Side-chain replacements in a nanobody modelled against Immunity protein 50

The chemical problem at this site on Immunity protein 50, from an unclassified Pseudomonas, is to cover a surface that mixes aromatic and small nonpolar residues with charges of both signs. Much of it lies in loops, so a binder must also accommodate exposed backbone groups. Every structure and binding outcome here comes from computation, not measurement.

Target sequence: MNVVDMIDGNLFLKKLFPDGLAGPLYLGQFGLAGAGRFSMNIHTRQRPAIEVAKWGIYGKHYDVIVIELLGCGVRNVSIENWINADYAVFDFSKEGQDIRIAASGAEWAFEATVASFNFQRCSTYIDGEPEEH

Starting nanobody sequence: QVQLVESGGGLVQAGGSLRLSCAASESVSGIVVMGWFRQAPGPEREFVATIVWNNGKTYYRNSVKGRFTISRDNAKNTVYLQMNNMKPEDTAVYYCAAEIRSELRGKLPSIYWGQGTQVTVSS

Numbering is sequential along each chain rather than by an antibody scheme. Each variant carries one replacement in the binder, chosen by a script, and is compared with the incumbent, the best design up to that point.

1. E99I alters a CDR3 glutamate that lies against target Y26, hydrogen-bonds to it and forms a salt bridge with target R45. Judged against the incumbent, it confers greatly diminished predicted binding and is discarded. The model finds no reliable placement for the variant. Isoleucine can make neither polar interaction, which suggests that the carboxylate helps anchor the loop.

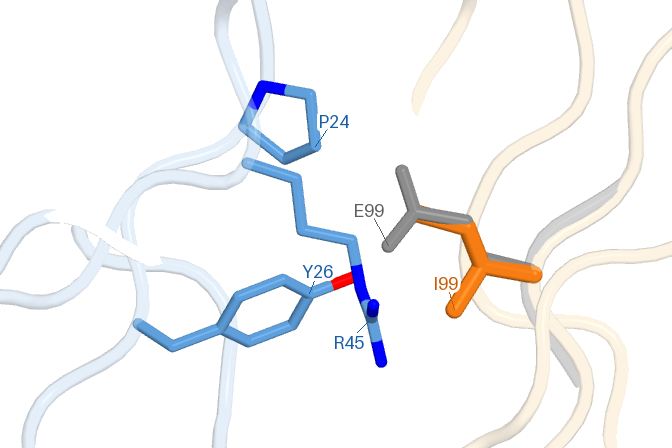
E99I laid onto the earlier design's pose near target P24, Y26 and R45, with the old side chain gray, the new one orange and target residues blue. In every panel, a dashed line is a polar contact in that particular model; a bond that most other predictions lack is treated as absent in the text.

2. K107A shortens a CDR3 lysine that only grazes target D86, Y87 and D127. Put simply, the binder is predicted to stick about as before, and the incumbent stands. Alanine still brushes D86 and Y87, while binder T50 gains contact with target P24. The lysine's charge apparently contributes little, despite the nearby aspartates.

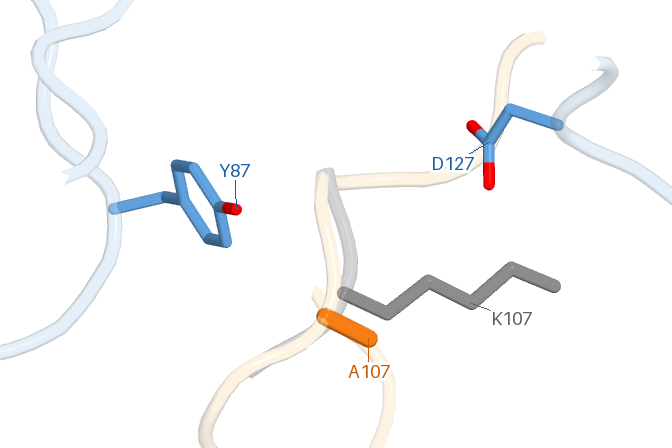
K107A with target Y87 and D127.

3. S110P replaces a CDR3 serine in marginal contact with target R45. The result is a predicted gain in affinity, and this variant becomes the incumbent. Proline is just as peripheral to R45, but binder R105 now rests against target D86, and binder L108 against target D127. Because proline restricts the backbone, it may help by holding the loop in a suitable shape.

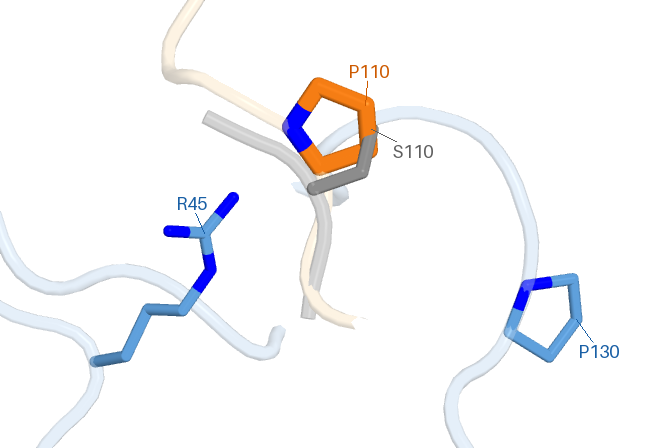
S110P with target R45 and P130.

4. G106E adds an acidic side chain to a CDR3 glycine whose backbone hydrogen-bonds to target D86. Here, predicted binding gets worse, and glycine stays. The hydrogen bond disappears and the glutamate merely skims target Y87. Binder R101 gains contact with D86, but binder V32 and L108 part from target Y26 and D127, respectively. Repulsion from D86 or the loss of glycine's backbone freedom could be responsible.

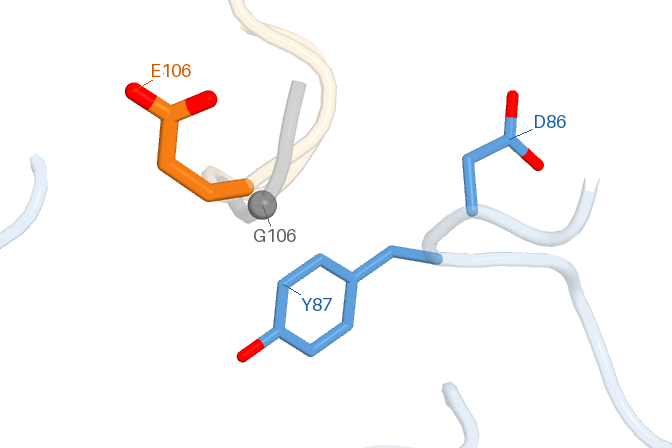
G106E with target D86 and Y87.

5. I111Y puts an aromatic ring in place of a CDR3 isoleucine at the fringe of target R45 and E131. Relative to the incumbent, it confers diminished predicted binding and is dropped. Tyrosine settles against R45, while binder L108 loses target D127. These small changes do not clearly explain the decline.

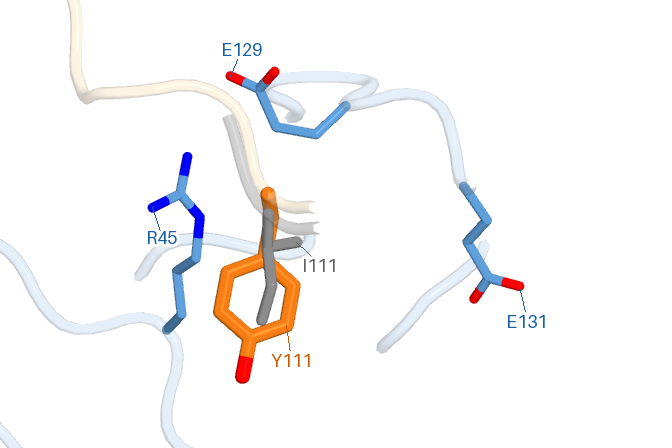
I111Y with target R45, E129 and E131.

6. L108F enlarges the CDR3 leucine nestled among target Y26, H43, R45, V64, Y87 and D127. The binder is expected to stick less tightly, so leucine remains. Phenylalanine keeps all these neighbours except D127, and binder P109 gains target Y87. However, binder R105 loses its hydrogen bond to the target A85 backbone and its contact with D86. The larger ring may fit only by displacing the adjoining loop.

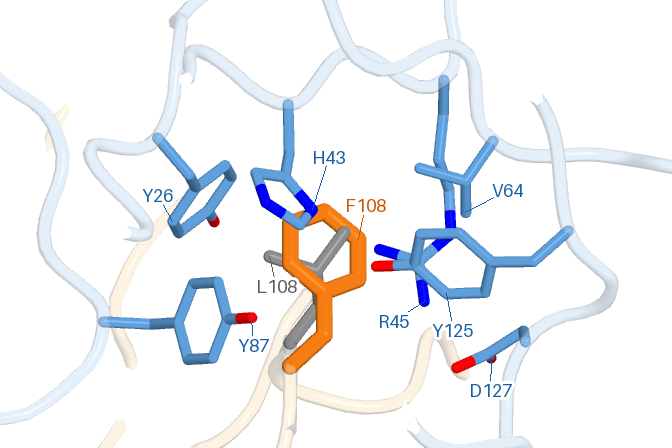
L108F with target Y26, H43, R45, V64 and Y87.

7. L108K introduces a positive charge at the same leucine, within the same cluster of target residues. The model gives a loss in affinity, and the variant is set aside. Lysine retains only target H43 and Y87, although binder F47 and T50 pick up target G23 and P24, respectively. A flexible, charged chain probably fills this largely nonpolar pocket poorly, especially beside target R45.

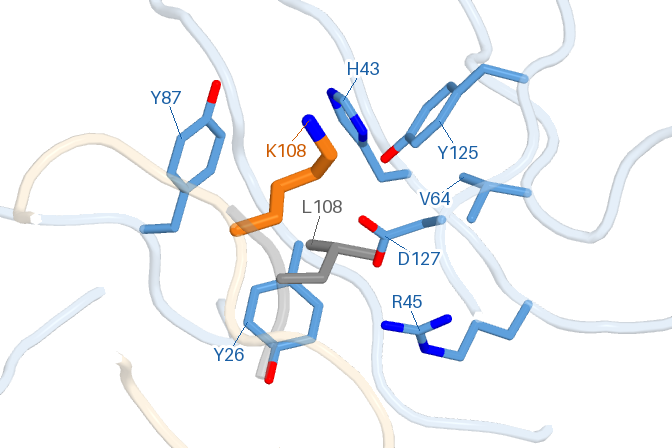
L108K with target Y26, H43, R45, V64 and Y87.

8. Y59T shrinks a CDR2 tyrosine that lies across target A22, G23 and P24. Computed binding gets worse, and the incumbent is unchanged. Threonine scarcely reaches G23. Binder F47 gains that residue, but binder V32 loses target Y26 and binder L108 loses target D127. The short side chain seems unable to cover this stretch of loop.

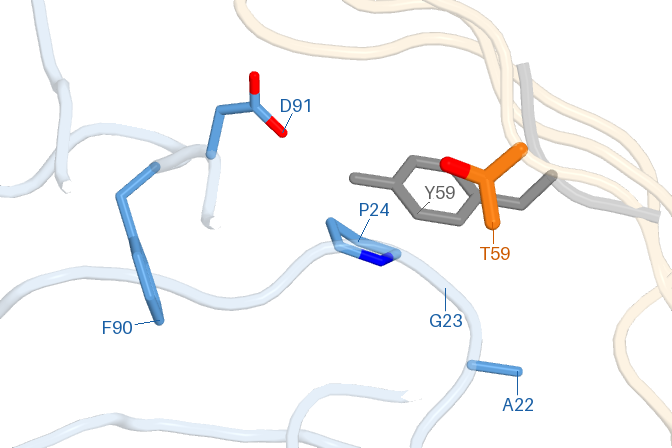
Y59T with target A22, G23 and P24.

9. V32K places a long, charged side chain where a CDR1 valine meets target Y26. Against the incumbent, it confers sharply diminished predicted binding and is not kept. No dependable complex emerges, so new contacts cannot be assigned. Either the added length or the charge might be hard to accommodate.

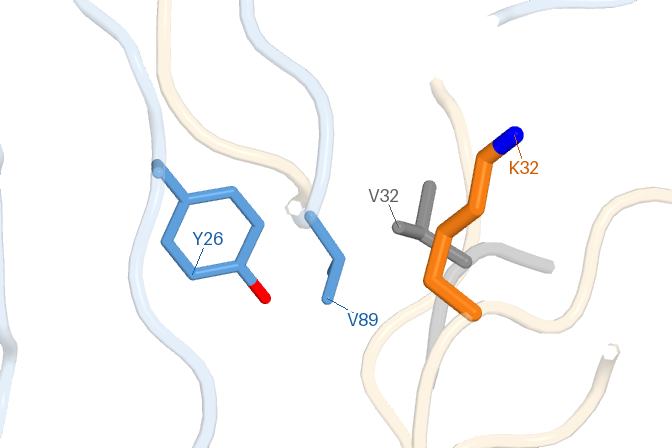
V32K with target Y26 and V89.

10. V32F exchanges the same valine beside target Y26 for an aromatic residue. The binder is predicted to stick far less tightly, and valine is retained. Again the model cannot place the binder with confidence. Since a charged and a nonpolar replacement fare alike, limited space or a need for valine's shape is a likelier explanation than charge alone.

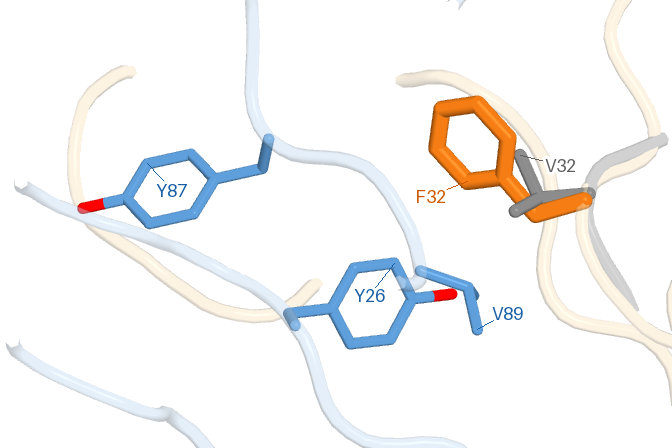
V32F laid onto the earlier design's pose near target Y26, Y87 and V89.

11. R105S removes a CDR3 arginine that hydrogen-bonds to the backbone of target I83 and A85 and leans on N84 and D86. There is essentially no change in predicted affinity, and the incumbent stands. The serine's backbone hydrogen-bonds to D86, binder L104 contacts N84 and D86, and binder R101 also meets D86, while binder L108 loses target D127. Neighbouring residues appear to compensate for the arginine.

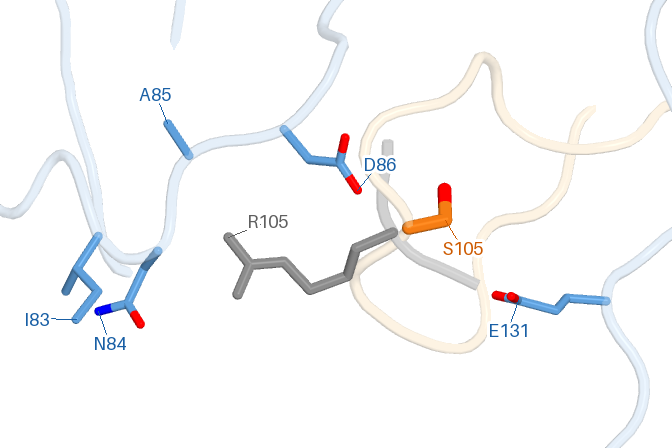
R105S with target I83, N84, A85 and D86.

12. Y59L substitutes an aliphatic side chain for the tyrosine covering target A22, G23 and P24. Modelled binding gets worse, so tyrosine stays. Leucine keeps A22 and G23 but misses P24, and binder L108 loses target D127. Together with Y59T, this suggests that the loop is better matched by a broad, flat ring.

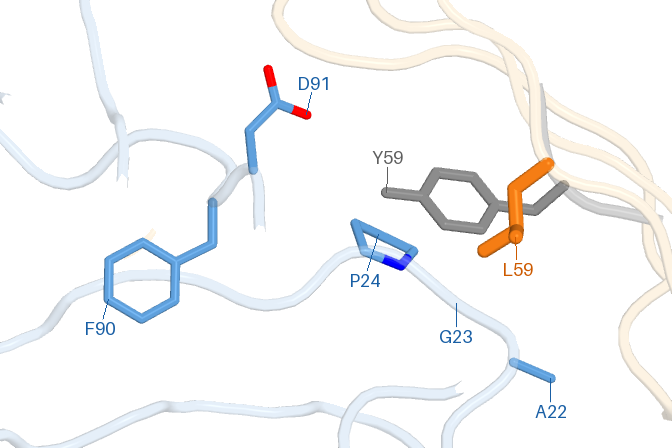
Y59L with target A22, G23 and P24.

13. V52L lengthens a CDR2 valine that has only glancing contact with target V89 in the incumbent. It confers no appreciable change in predicted binding and is not adopted. Leucine reaches target P24, but binder Y59 loses that contact and binder E99 no longer lies closely against target Y26. The gain and the losses plausibly cancel.

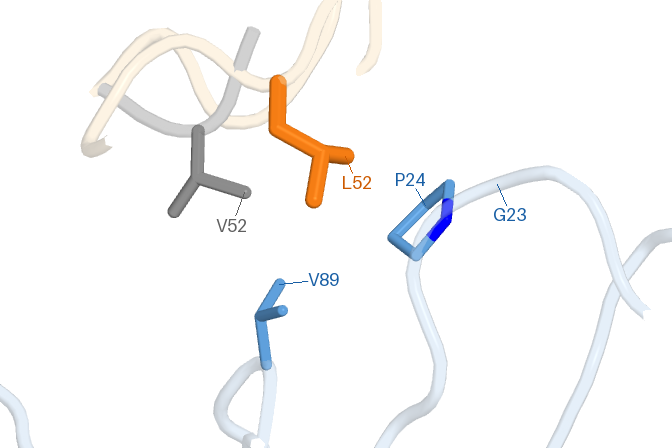
V52L with target G23, P24 and V89.

14. I111R puts a positive charge in place of the isoleucine bordering target R45 and E131. The binder is predicted to stick more tightly, and this variant, which also carries S110P, becomes the incumbent. The new arginine rests against R45 despite their like charges, and binder R105 loses contact with target D86. The contacts do not explain the gain, since tyrosine also meets R45 and fares worse. Attraction to the acidic target segment around E131 is conceivable, but no salt bridge to it appears.

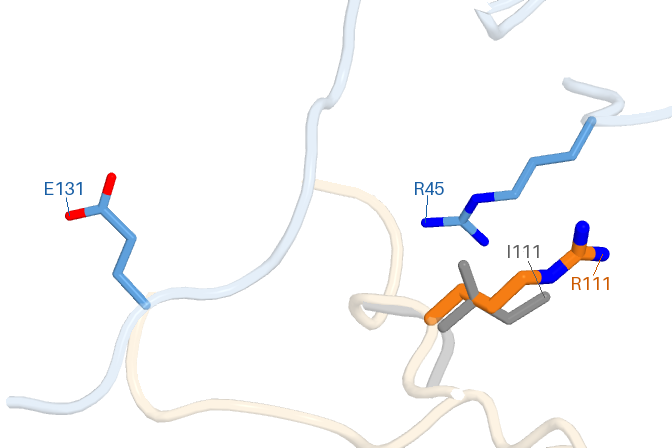
I111R with target R45 and E131.

15. P109D replaces a CDR3 proline that sits against target Y26 and hydrogen-bonds through its backbone to target R45. The prediction is a large loss in affinity, and proline is kept. Aspartate preserves the hydrogen bond but not the Y26 contact. Binder V32 also loses Y26, and the salt bridge between binder R101 and target D86 breaks. Proline probably supplies both a nonpolar face for the tyrosine and rigidity for the loop.

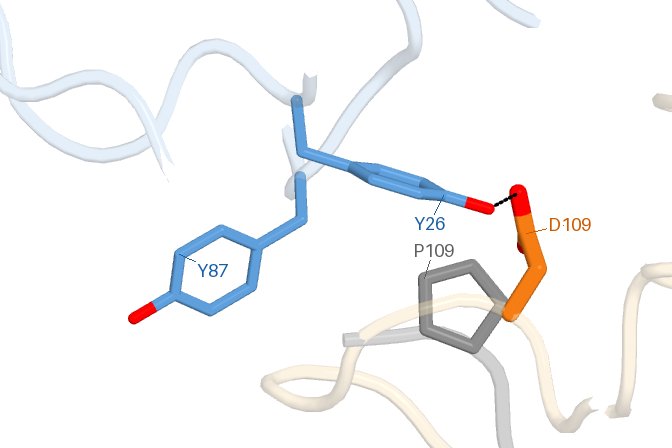
P109D with target Y26 and Y87.

16. L108I changes the branching of the leucine enclosed by target Y26, H43, R45, V64 and Y87. Predicted binding stays about where it was, and the incumbent is retained. Isoleucine meets the same residues, and binder R105 regains target D86. Considered alongside phenylalanine and lysine, this points to a pocket suited to an aliphatic side chain of leucine's size.

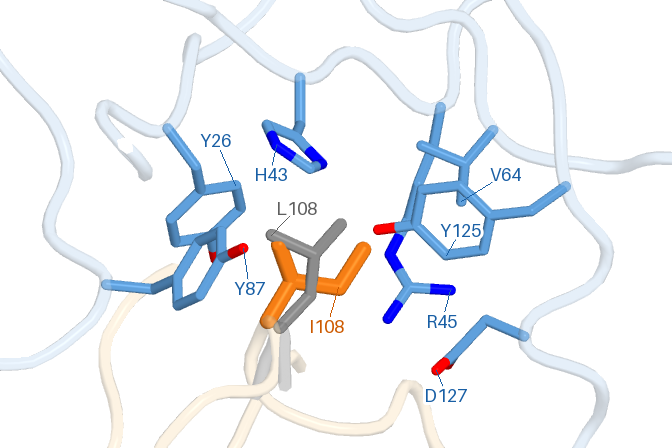
L108I with target Y26, H43, R45, V64 and Y87.

17. V33L extends a CDR1 valine that touches target P24. Compared with the incumbent, it confers no real change in predicted binding and is not carried forward. Leucine maintains the P24 contact and adds none, so the extra carbon seems tolerated but unproductive.

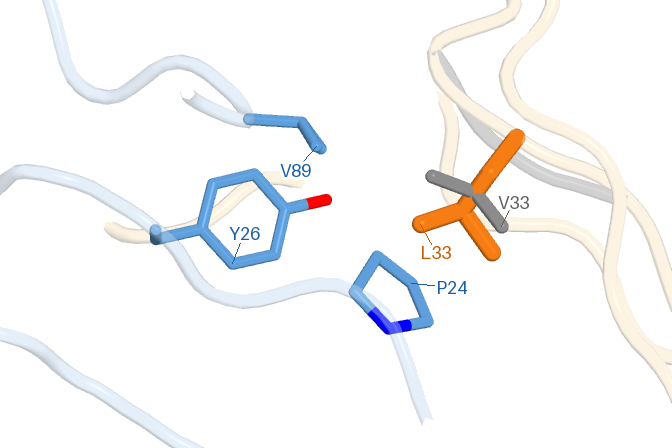
V33L with target P24, Y26 and V89.

The best design overall is variant 14, which combines S110P and I111R. Its predicted binding is far better than that of the starting nanobody, although the modelled interface is only moderately confident. In this complex, binder P110 and Y112 both rest against target P130.

Final sequence: QVQLVESGGGLVQAGGSLRLSCAASESVSGIVVMGWFRQAPGPEREFVATIVWNNGKTYYRNSVKGRFTISRDNAKNTVYLQMNNMKPEDTAVYYCAAEIRSELRGKLPPRYWGQGTQVTVSS

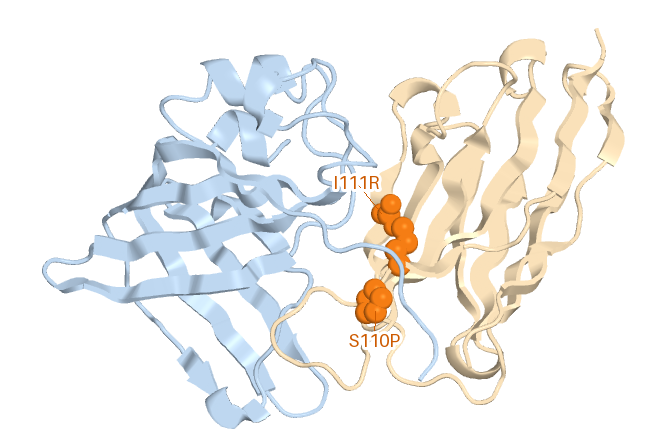
The final complex, with the target pale blue, the binder pale orange and the side chains that differ from the start shown as orange spheres.

The predictions favor a binder that surrounds target Y26 and R45 with a carboxylate at position 99, a compact valine at 32, a proline at 109, and leucine or isoleucine at 108 to fill the pocket shared with target H43, V64 and Y87. They also favor tyrosine at 59 over the target's A22–P24 loop and glycine at 106 beside target D86. The salt bridges from binder E44, K57 and R101 to target R47, D91 and D86, respectively, are present in the final model but are not tested by direct replacement.

At the edge of the interface, the predictions favor proline at 110 and arginine at 111, for reasons that remain uncertain, while positions 33, 52, 105 and 107 tolerate the replacements tried. They argue against removing the carboxylate at 99, enlarging 32, placing phenylalanine or lysine at 108, introducing an acid at 106 or 109, losing the ring at 59, or using tyrosine at 111.